The target is the bacterial damage-inducible protein DinB.

Target sequence: MITPEHARTLFAYDAWANRRLLDACAALSGEQFTKDLGSSFRSVRDTLGHIMGAQWLWLERFRGRSAGSLLSADQFPDMASLRARWTQVERELLSYVDGLSAADLERSFDYRDTKGNSHSNLLWQTLQHLANHGTYHRGQVTTLLRQLGAKPISTDLIGFYRERAAQAAH

Starting binder sequence: GGEDFFSEDDELEFLQRVESLIRRRKVSPENAERIRERARELLKLGSRPMPPAFLRLLYRFFRALGLMDIFRLFMRFYRRR

Co-folded model of the target and the binder:
Amino acid sequence: MITPEHARTLFAYDAWANRRLLDACAALSGEQFTKDLGSSFRSVRDTLGHIMGAQWLWLERFRGRSAGSLLSADQFPDMASLRARWTQVERELLSYVDGLSAADLERSFDYRDTKGNSHSNLLWQTLQHLANHGTYHRGQVTTLLRQLGAKPISTDLIGFYRERAAQAAH
Amino acid sequence: GGEDFFSEDDELEFLQRVESLIRRRKVSPENAERIRERARELLKLGSRPMPPAFLRLLYRFFRALGLMDIFRLFMRFYRRR
Repeated sequence: MITPEHARTLFAYDAWANRRLLDACAALSGEQFTKDLGSSFRSVRDTLGHIMGAQWLWLERFRGRSAGSLLSADQFPDMASLRARWTQVERELLSYVDGLSAADLERSFDYRDTKGNSHSNLLWQTLQHLANHGTYHRGQVTTLLRQLGAKPISTDLIGFYRERAAQAAH
Repeated sequence: GGEDFFSEDDELEFLQRVESLIRRRKVSPENAERIRERARELLKLGSRPMPPAFLRLLYRFFRALGLMDIFRLFMRFYRRR
């Protein structure tokens, strides 16, 4: 169970971490950005596109809409295009989460998975899953950056809280 | 559950790769929807073996469309489950 404030904090962290990761990826050449690294499943672009695509898919589910087609990573050939679309998705997701009450979070939420099977979860569980999903795949991007010889950046949750604590003291 | 050998995340990744090939190959909207339906049928198998008739359907479908790279993506996903 999570409070509305905790849900907002989860997605504030998610946005903070994505921005730091995108900033680290901005140093990549276009060739590095799209290079298929094999054993890591995909390129930096494809993995970032997957993180954003999952956020977009869940947002469609939260709004009761059917996704006719999924976002694909190759719609975003460069960092500028990816960042622009992600900013839009992120703004909508943060706005959705900001409008949730405690009663909303504890309510059953019905949705269909990618196979078309129906599921029911408490809304807060789906939000926790989506935030966790982002963290999982950001770890994969960090590995890909190291494989490319690029400099990764920390997205540790505790770093986010330390920054918030420092800001509140001012 | 225990009947699925991979998570929804793996299924989402598969579907996103299918969308990428649809876009790259400039597949018509009509054929794109047909490909998406075939992908959903594959996902609905879960842990069940692919019926030989379904394998033949997939092969002939993608062969006729000149999209054997998408067929290979389907088979790679199926084998990983």

All structures and binding outcomes described here were predicted by computation, and none has been measured.

The first variant was E13Y, in the binder's first helix, where Glu13 only grazed the target's His50. Judged against the starting design, it made no real difference to predicted binding and was not kept. Tyr13 lay against the target's Phe41 and His50 and hydrogen-bonded to the Phe41 backbone, but binder Glu8 lost its hydrogen bond to the target's Thr114, perhaps offsetting this.

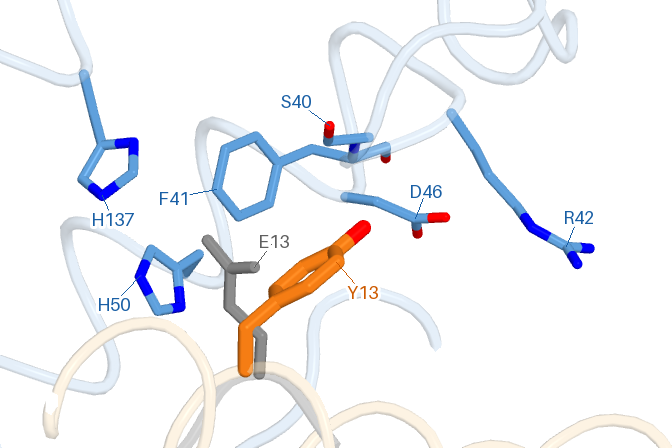
E13Y near target Phe41 and His50, with the old side chain in gray, the new one in orange and target residues in blue. The close-ups each come from a single predicted structure, whose polar contacts are dashed; only those that persist from model to model count as bonds in the text.

E8R reversed the charge of that Glu8, which formed a salt bridge with the target's Arg61 and rested on Asp113 and Thr114. The predicted consequence for complex formation was a loss. No reliable pose emerged, though repulsion between the new arginine and Arg61 is a plausible cause.

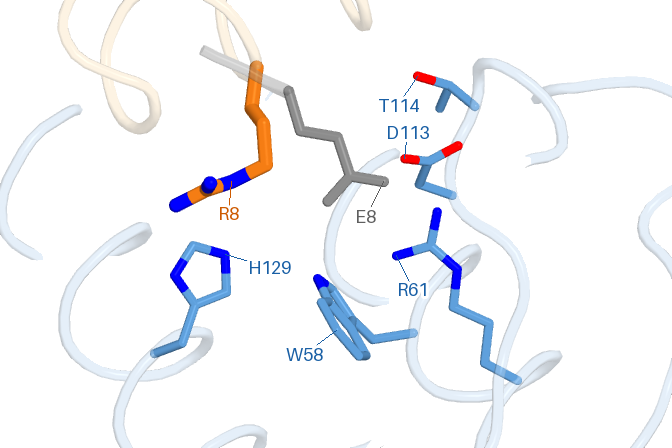
E8R with target Arg61, Asp113 and Thr114.

L15M changed a first-helix leucine lying between the target's Leu70 and Thr114. In modelled binding, this variant was superior to the start and became the current lead. Met15 itself touched only Leu70, but binder Leu12 now reached Thr114, binder Arg23 paired with Asp74, and binder Arg40 met Lys115. The flexible methionine may have let the helices settle differently, despite the loss of hydrogen bonds to Thr114.

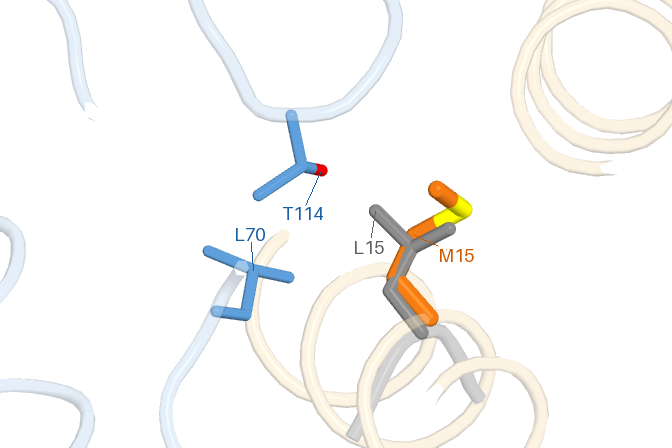
L15M with target Leu70 and Thr114.

E13Y was then combined with R17E. Binder Glu13 now rested on the target's Phe41, while binder Arg17 sat close to the like-charged Arg42. With both changes made, recognition of the target was predicted to improve, and both were carried forward. Tyr13 contacted Phe41 and His50, and Glu17 formed a salt bridge with Arg42. Turning repulsion into attraction seemed a likely contribution, although R17E was not tested alone here.

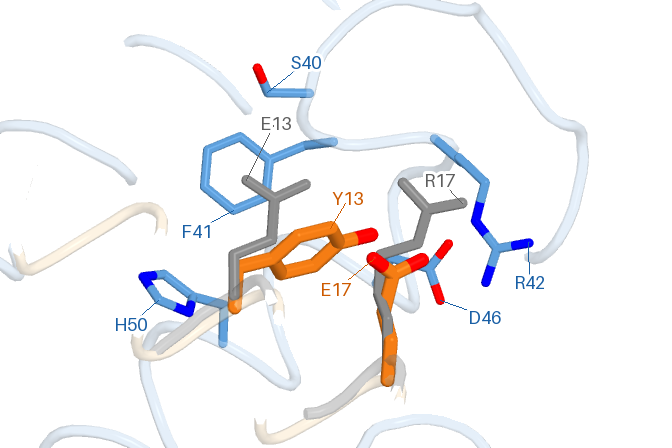
E13Y and R17E with target Phe41, Arg42 and His50.

G2P altered the binder's N-terminal loop, where Gly2 had no consistent contact with the target. Against the current lead, the computed outcome was a wash, and glycine stayed. Pro2 made no lasting contact either, so stiffening this spot apparently mattered little.

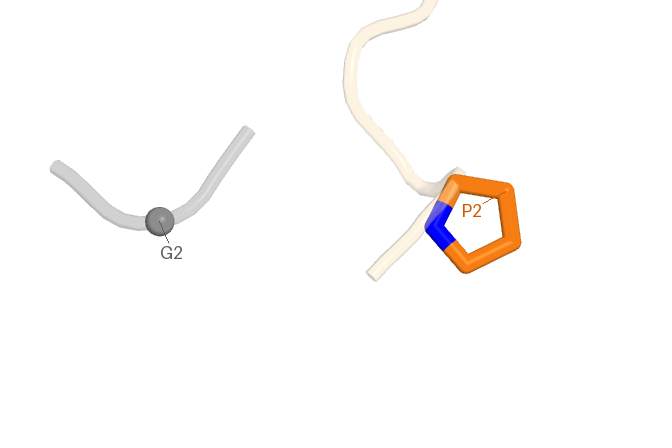
G2P, with the old binder laid onto the new pose and no target residue near enough to draw.

Next came E19A with L43V. Binder Glu19 lay on the target's Ser69 and Leu70, and Leu43, in the second helix, on Lys115. The pair improved predicted binding and gave the new lead. Ala19 still touched Leu70 and Val43 still touched Lys115, while binder Met15 reached Thr114 and binder Arg23 hydrogen-bonded to Ser69. A small, helix-favoring alanine may suit the surface beside Leu70 better than a charge, but this variant could not separate the changes.

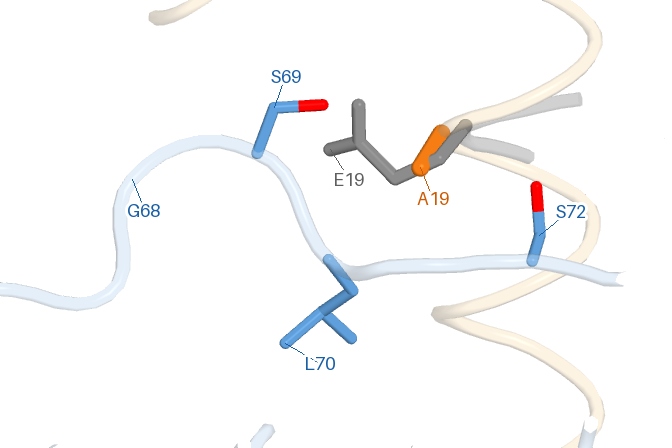
E19A with target Ser69 and Leu70.

E11D and Q16E followed. Binder Glu11 formed a salt bridge with the target's Lys115, near Asp113, while binder Gln16 lay on Leu70 and hydrogen-bonded to His50 and the Leu71 backbone. Relative to the current lead, predicted binding was greatly diminished. The pose shifted: Asp11 kept the salt bridge, but Glu16 touched only Ser72. Glutamate lacks glutamine's hydrogen-bond donor, which could explain the lost bonds, though E11D may have contributed too.

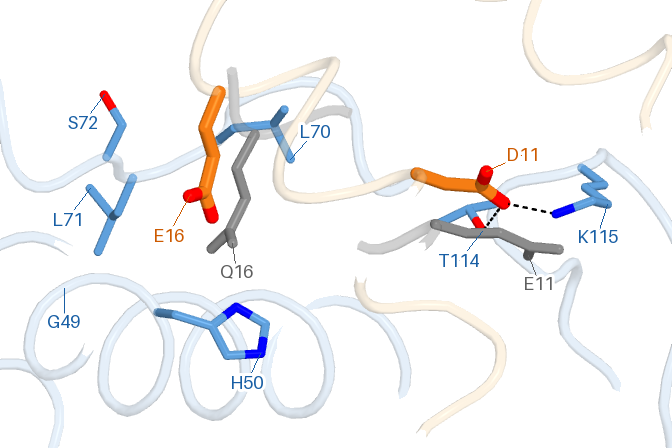
Q16E and E11D with target His50, Leu71, Ser72 and Lys115.

F6G removed an aromatic side chain from the binder's N-terminal loop that had no persistent contact with the target. For complex formation, the prediction was a large loss. The complex could not be modelled with confidence, and the contacts do not explain why. Phe6 may support the binder's own structure.

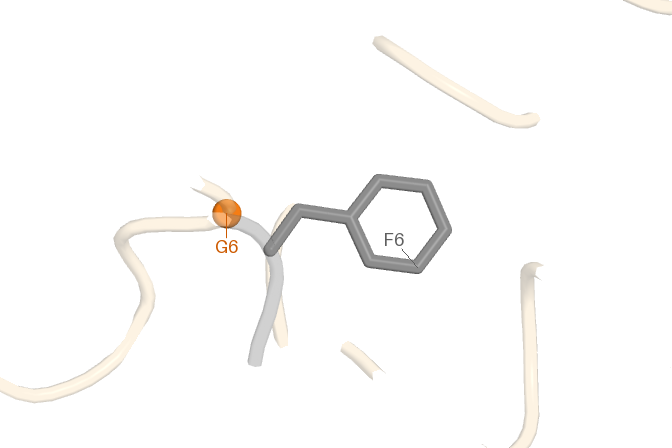
F6G, with no target residue near enough to draw.

R23M was paired with R80E. Binder Arg23 formed a salt bridge with the target's Asp74 and hydrogen bonds with Ser69, Ser72, Gln75 and the Leu70 backbone, whereas Arg80, in the fourth helix, had no regular partner. In predicted binding, the variant was far inferior to the current lead. It gave no dependable pose. Methionine cannot reproduce that polar network, which makes R23M the likelier cause without clearing R80E.

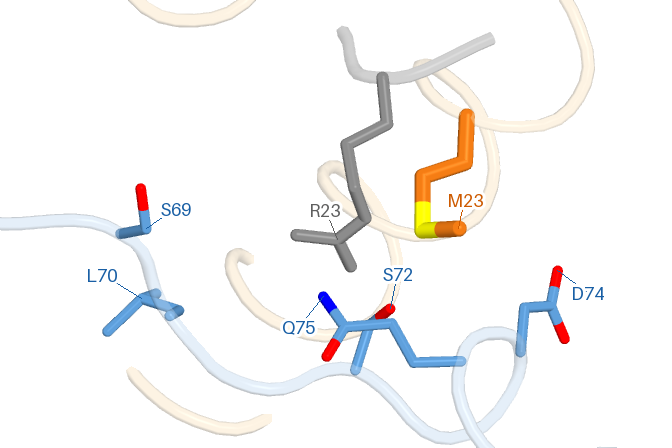
R23M with target Ser69, Leu70, Ser72, Asp74 and Gln75.

A19W and K44I changed binder residues resting on the target's Leu70 and Lys115, respectively. With these changes, modelled recognition deteriorated sharply. Trp19 spread across Gly68, Ser69 and Leu70, and Ile44 stayed on Lys115, but binder Met15 lost Thr114 and binder Ser20 lost its hydrogen bond to Asp74. The bulky ring may have displaced the helix, although the isoleucine could share the blame.

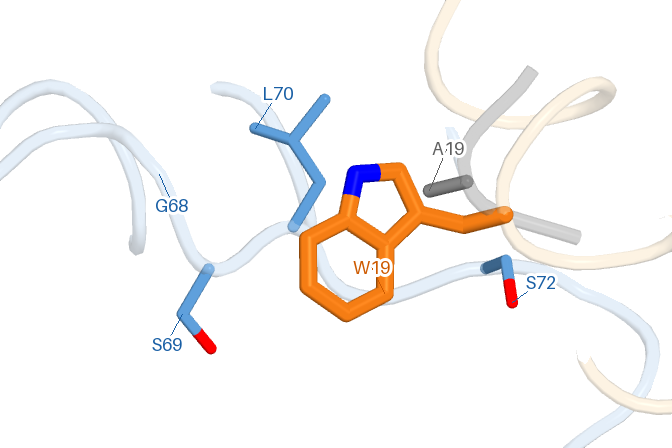
A19W with target Gly68, Ser69 and Leu70.

L45Y replaced a second-helix leucine that did not consistently touch the target. Compared with the current lead, the computed outcome was a heavy loss. No trustworthy pose was found, and the interface contacts offer no reason. A larger, more polar ring may have disturbed the binder's internal packing.

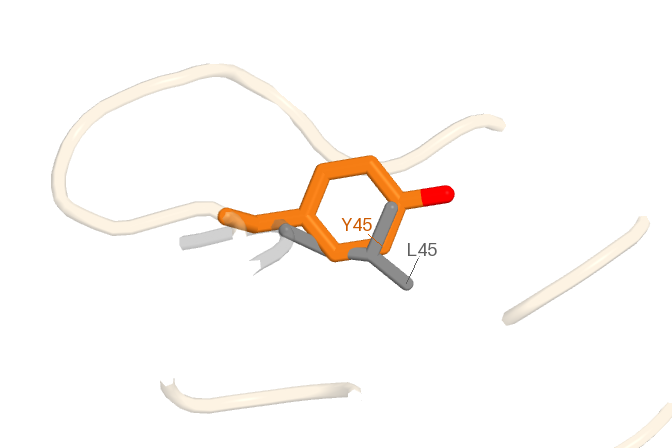
L45Y, with no target residue near enough to draw.

Y13E restored the original glutamate in place of binder Tyr13, which was then lying against the target's His50. The change had essentially no effect on predicted binding, and tyrosine was retained. Glu13 rested on Phe41 instead. In this setting the ring seemed dispensable, suggesting that R17E had supplied much of the earlier joint gain.

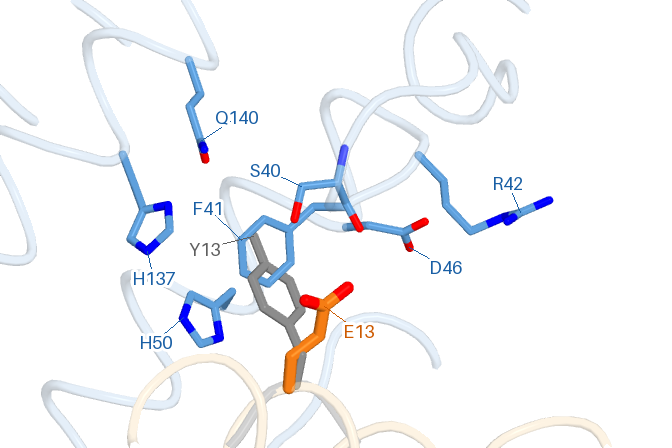
Y13E with target Phe41 and His50.

V43L was another reversion, at the binder valine touching the target's Lys115. Judged against the current lead, it conferred better predicted binding and was adopted. Leu43 also contacted Lys115, and binder Arg36 came to rest on the target's Gly68. Leucine's longer reach and greater helix propensity probably both helped. Since E19A alone now remained from the earlier pair, that gain could be assigned to the alanine.

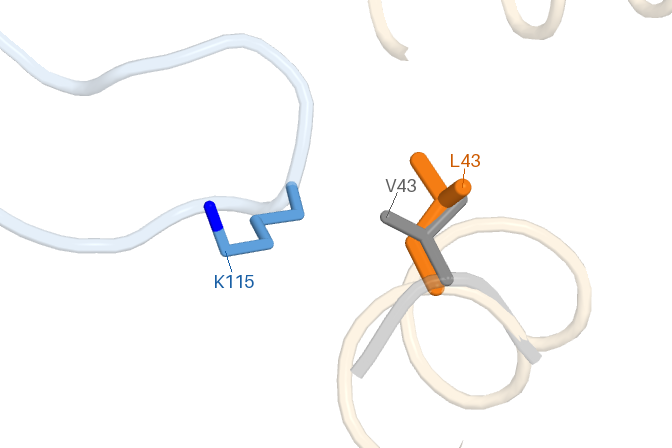
V43L with target Lys115.

Y13E was tried again on this lead, where binder Tyr13 lay against the target's Arg42, His50 and His137. The predicted consequence for the complex was a large loss. Glu13 merely brushed His50, and binder Met15 came away from Thr114. The ring's value apparently depended on context: it was replaceable when less engaged, but mattered once seated among these residues.

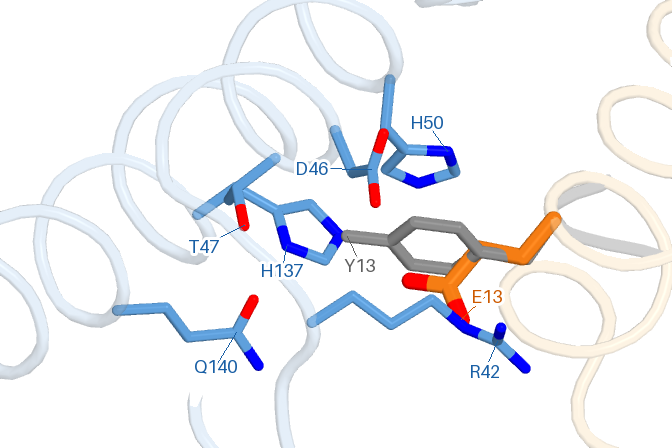
Y13E with target Arg42, His50 and His137.

Q16L replaced the binder glutamine that lay on the target's Leu70 and hydrogen-bonded to His50, the Leu71 backbone and, through its own backbone, Ser72. In modelled binding, the variant fell far below the current lead. Leu16 kept only the Leu70 contact, and binder Met15 and Ala19 lost theirs with Thr114 and Leu70. Nonpolar packing evidently could not stand in for the amide's hydrogen bonds.

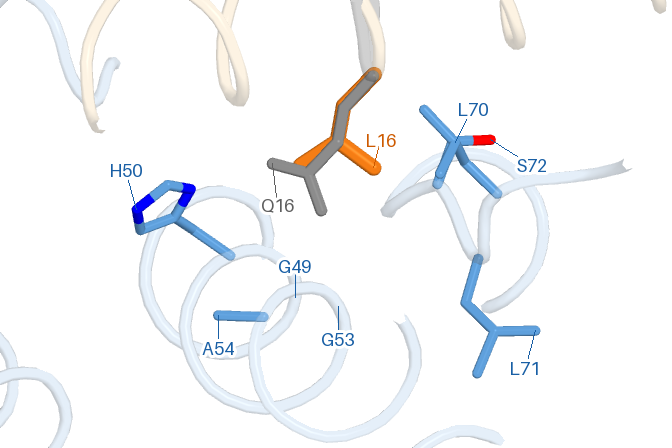
Q16L with target His50, Leu70, Leu71 and Ser72.

D9E and Q16M changed that same glutamine together with binder Asp9, which hydrogen-bonded to the target's His50, His133 and His137. Recognition was predicted to deteriorate severely. Glu9 only skimmed the histidines, and Met16 lay on His50 and Gly53 without hydrogen bonding. The longer acid may have been a poor fit for the histidine cluster, but losing the glutamine could alone account for the result.

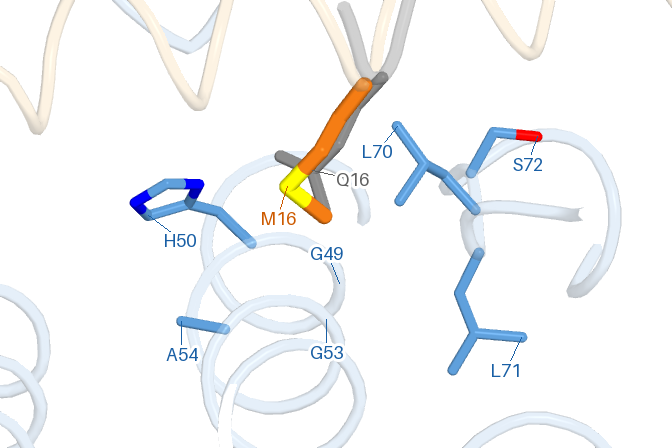
Q16M with target His50, Gly53, Leu70 and Leu71.

L12V was combined with R36L. Binder Leu12 nestled against the target's His50, Ala54 and Thr114, and Arg36, in the second helix, hydrogen-bonded to the Gly68 backbone. Against the current lead, the predicted outcome was a large loss. Val12 exchanged Ala54 for Leu57, Leu36 made no lasting contact, and binder Tyr13 moved from Arg42, His50 and His137 to Phe41. Either the shorter hydrophobic side chain or the missing hydrogen bond could have unseated the binder.

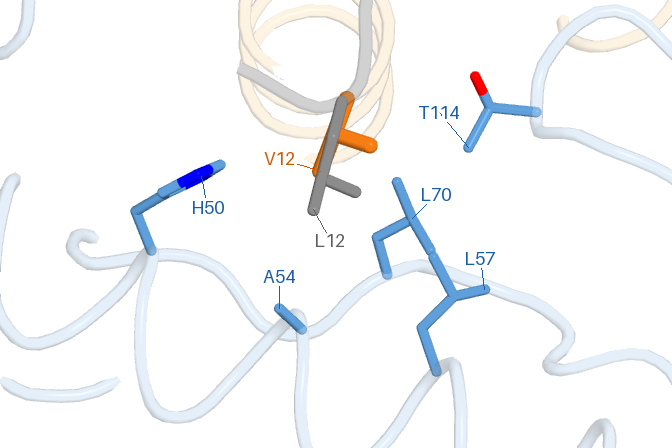
L12V with target His50, Ala54, Leu57 and Thr114.

The best design overall was the lead obtained with V43L, which differed from the start by E13Y, L15M, R17E and E19A. It was predicted to bind far better than the start, with a confidently modelled interface.

Final binder sequence: GGEDFFSEDDELYFMQEVASLIRRRKVSPENAERIRERARELLKLGSRPMPPAFLRLLYRFFRALGLMDIFRLFMRFYRRR

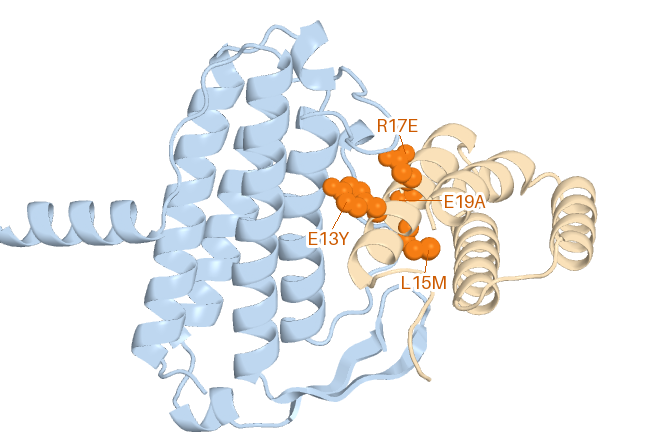
The final complex, with the target in pale blue, the binder in pale orange and side chains that differ from the start as orange spheres.

The predictions favor a binder whose first helix carries the interface through well-placed polar groups. These are a short acid at position 9 for the target's histidine cluster, glutamine at 16 for His50 and the Leu71 backbone, and arginine at 23 for Asp74 and the neighboring loop. Of these, only Gln16 was tested by a single change. Between them, the models favor leucine at 12 against Ala54, tyrosine at 13 against Arg42, His50 and His137, methionine at 15 near Thr114, and a small alanine at 19 beside Leu70. Glutamate appears preferable to arginine at 17, although in the final model it lay near the target's Asp46 and no longer paired with Arg42. The target's Lys115 is met by binder Glu11 and by the second helix, where leucine is favored over valine at 43, while binder Arg36 holds the Gly68 backbone.

The predictions argue against a positive charge at binder position 8, against losing the amide at 16 and, less certainly, against bulk at 19. They also caution against treating binder Phe6 and Leu45 as free to change simply because they lie off the interface.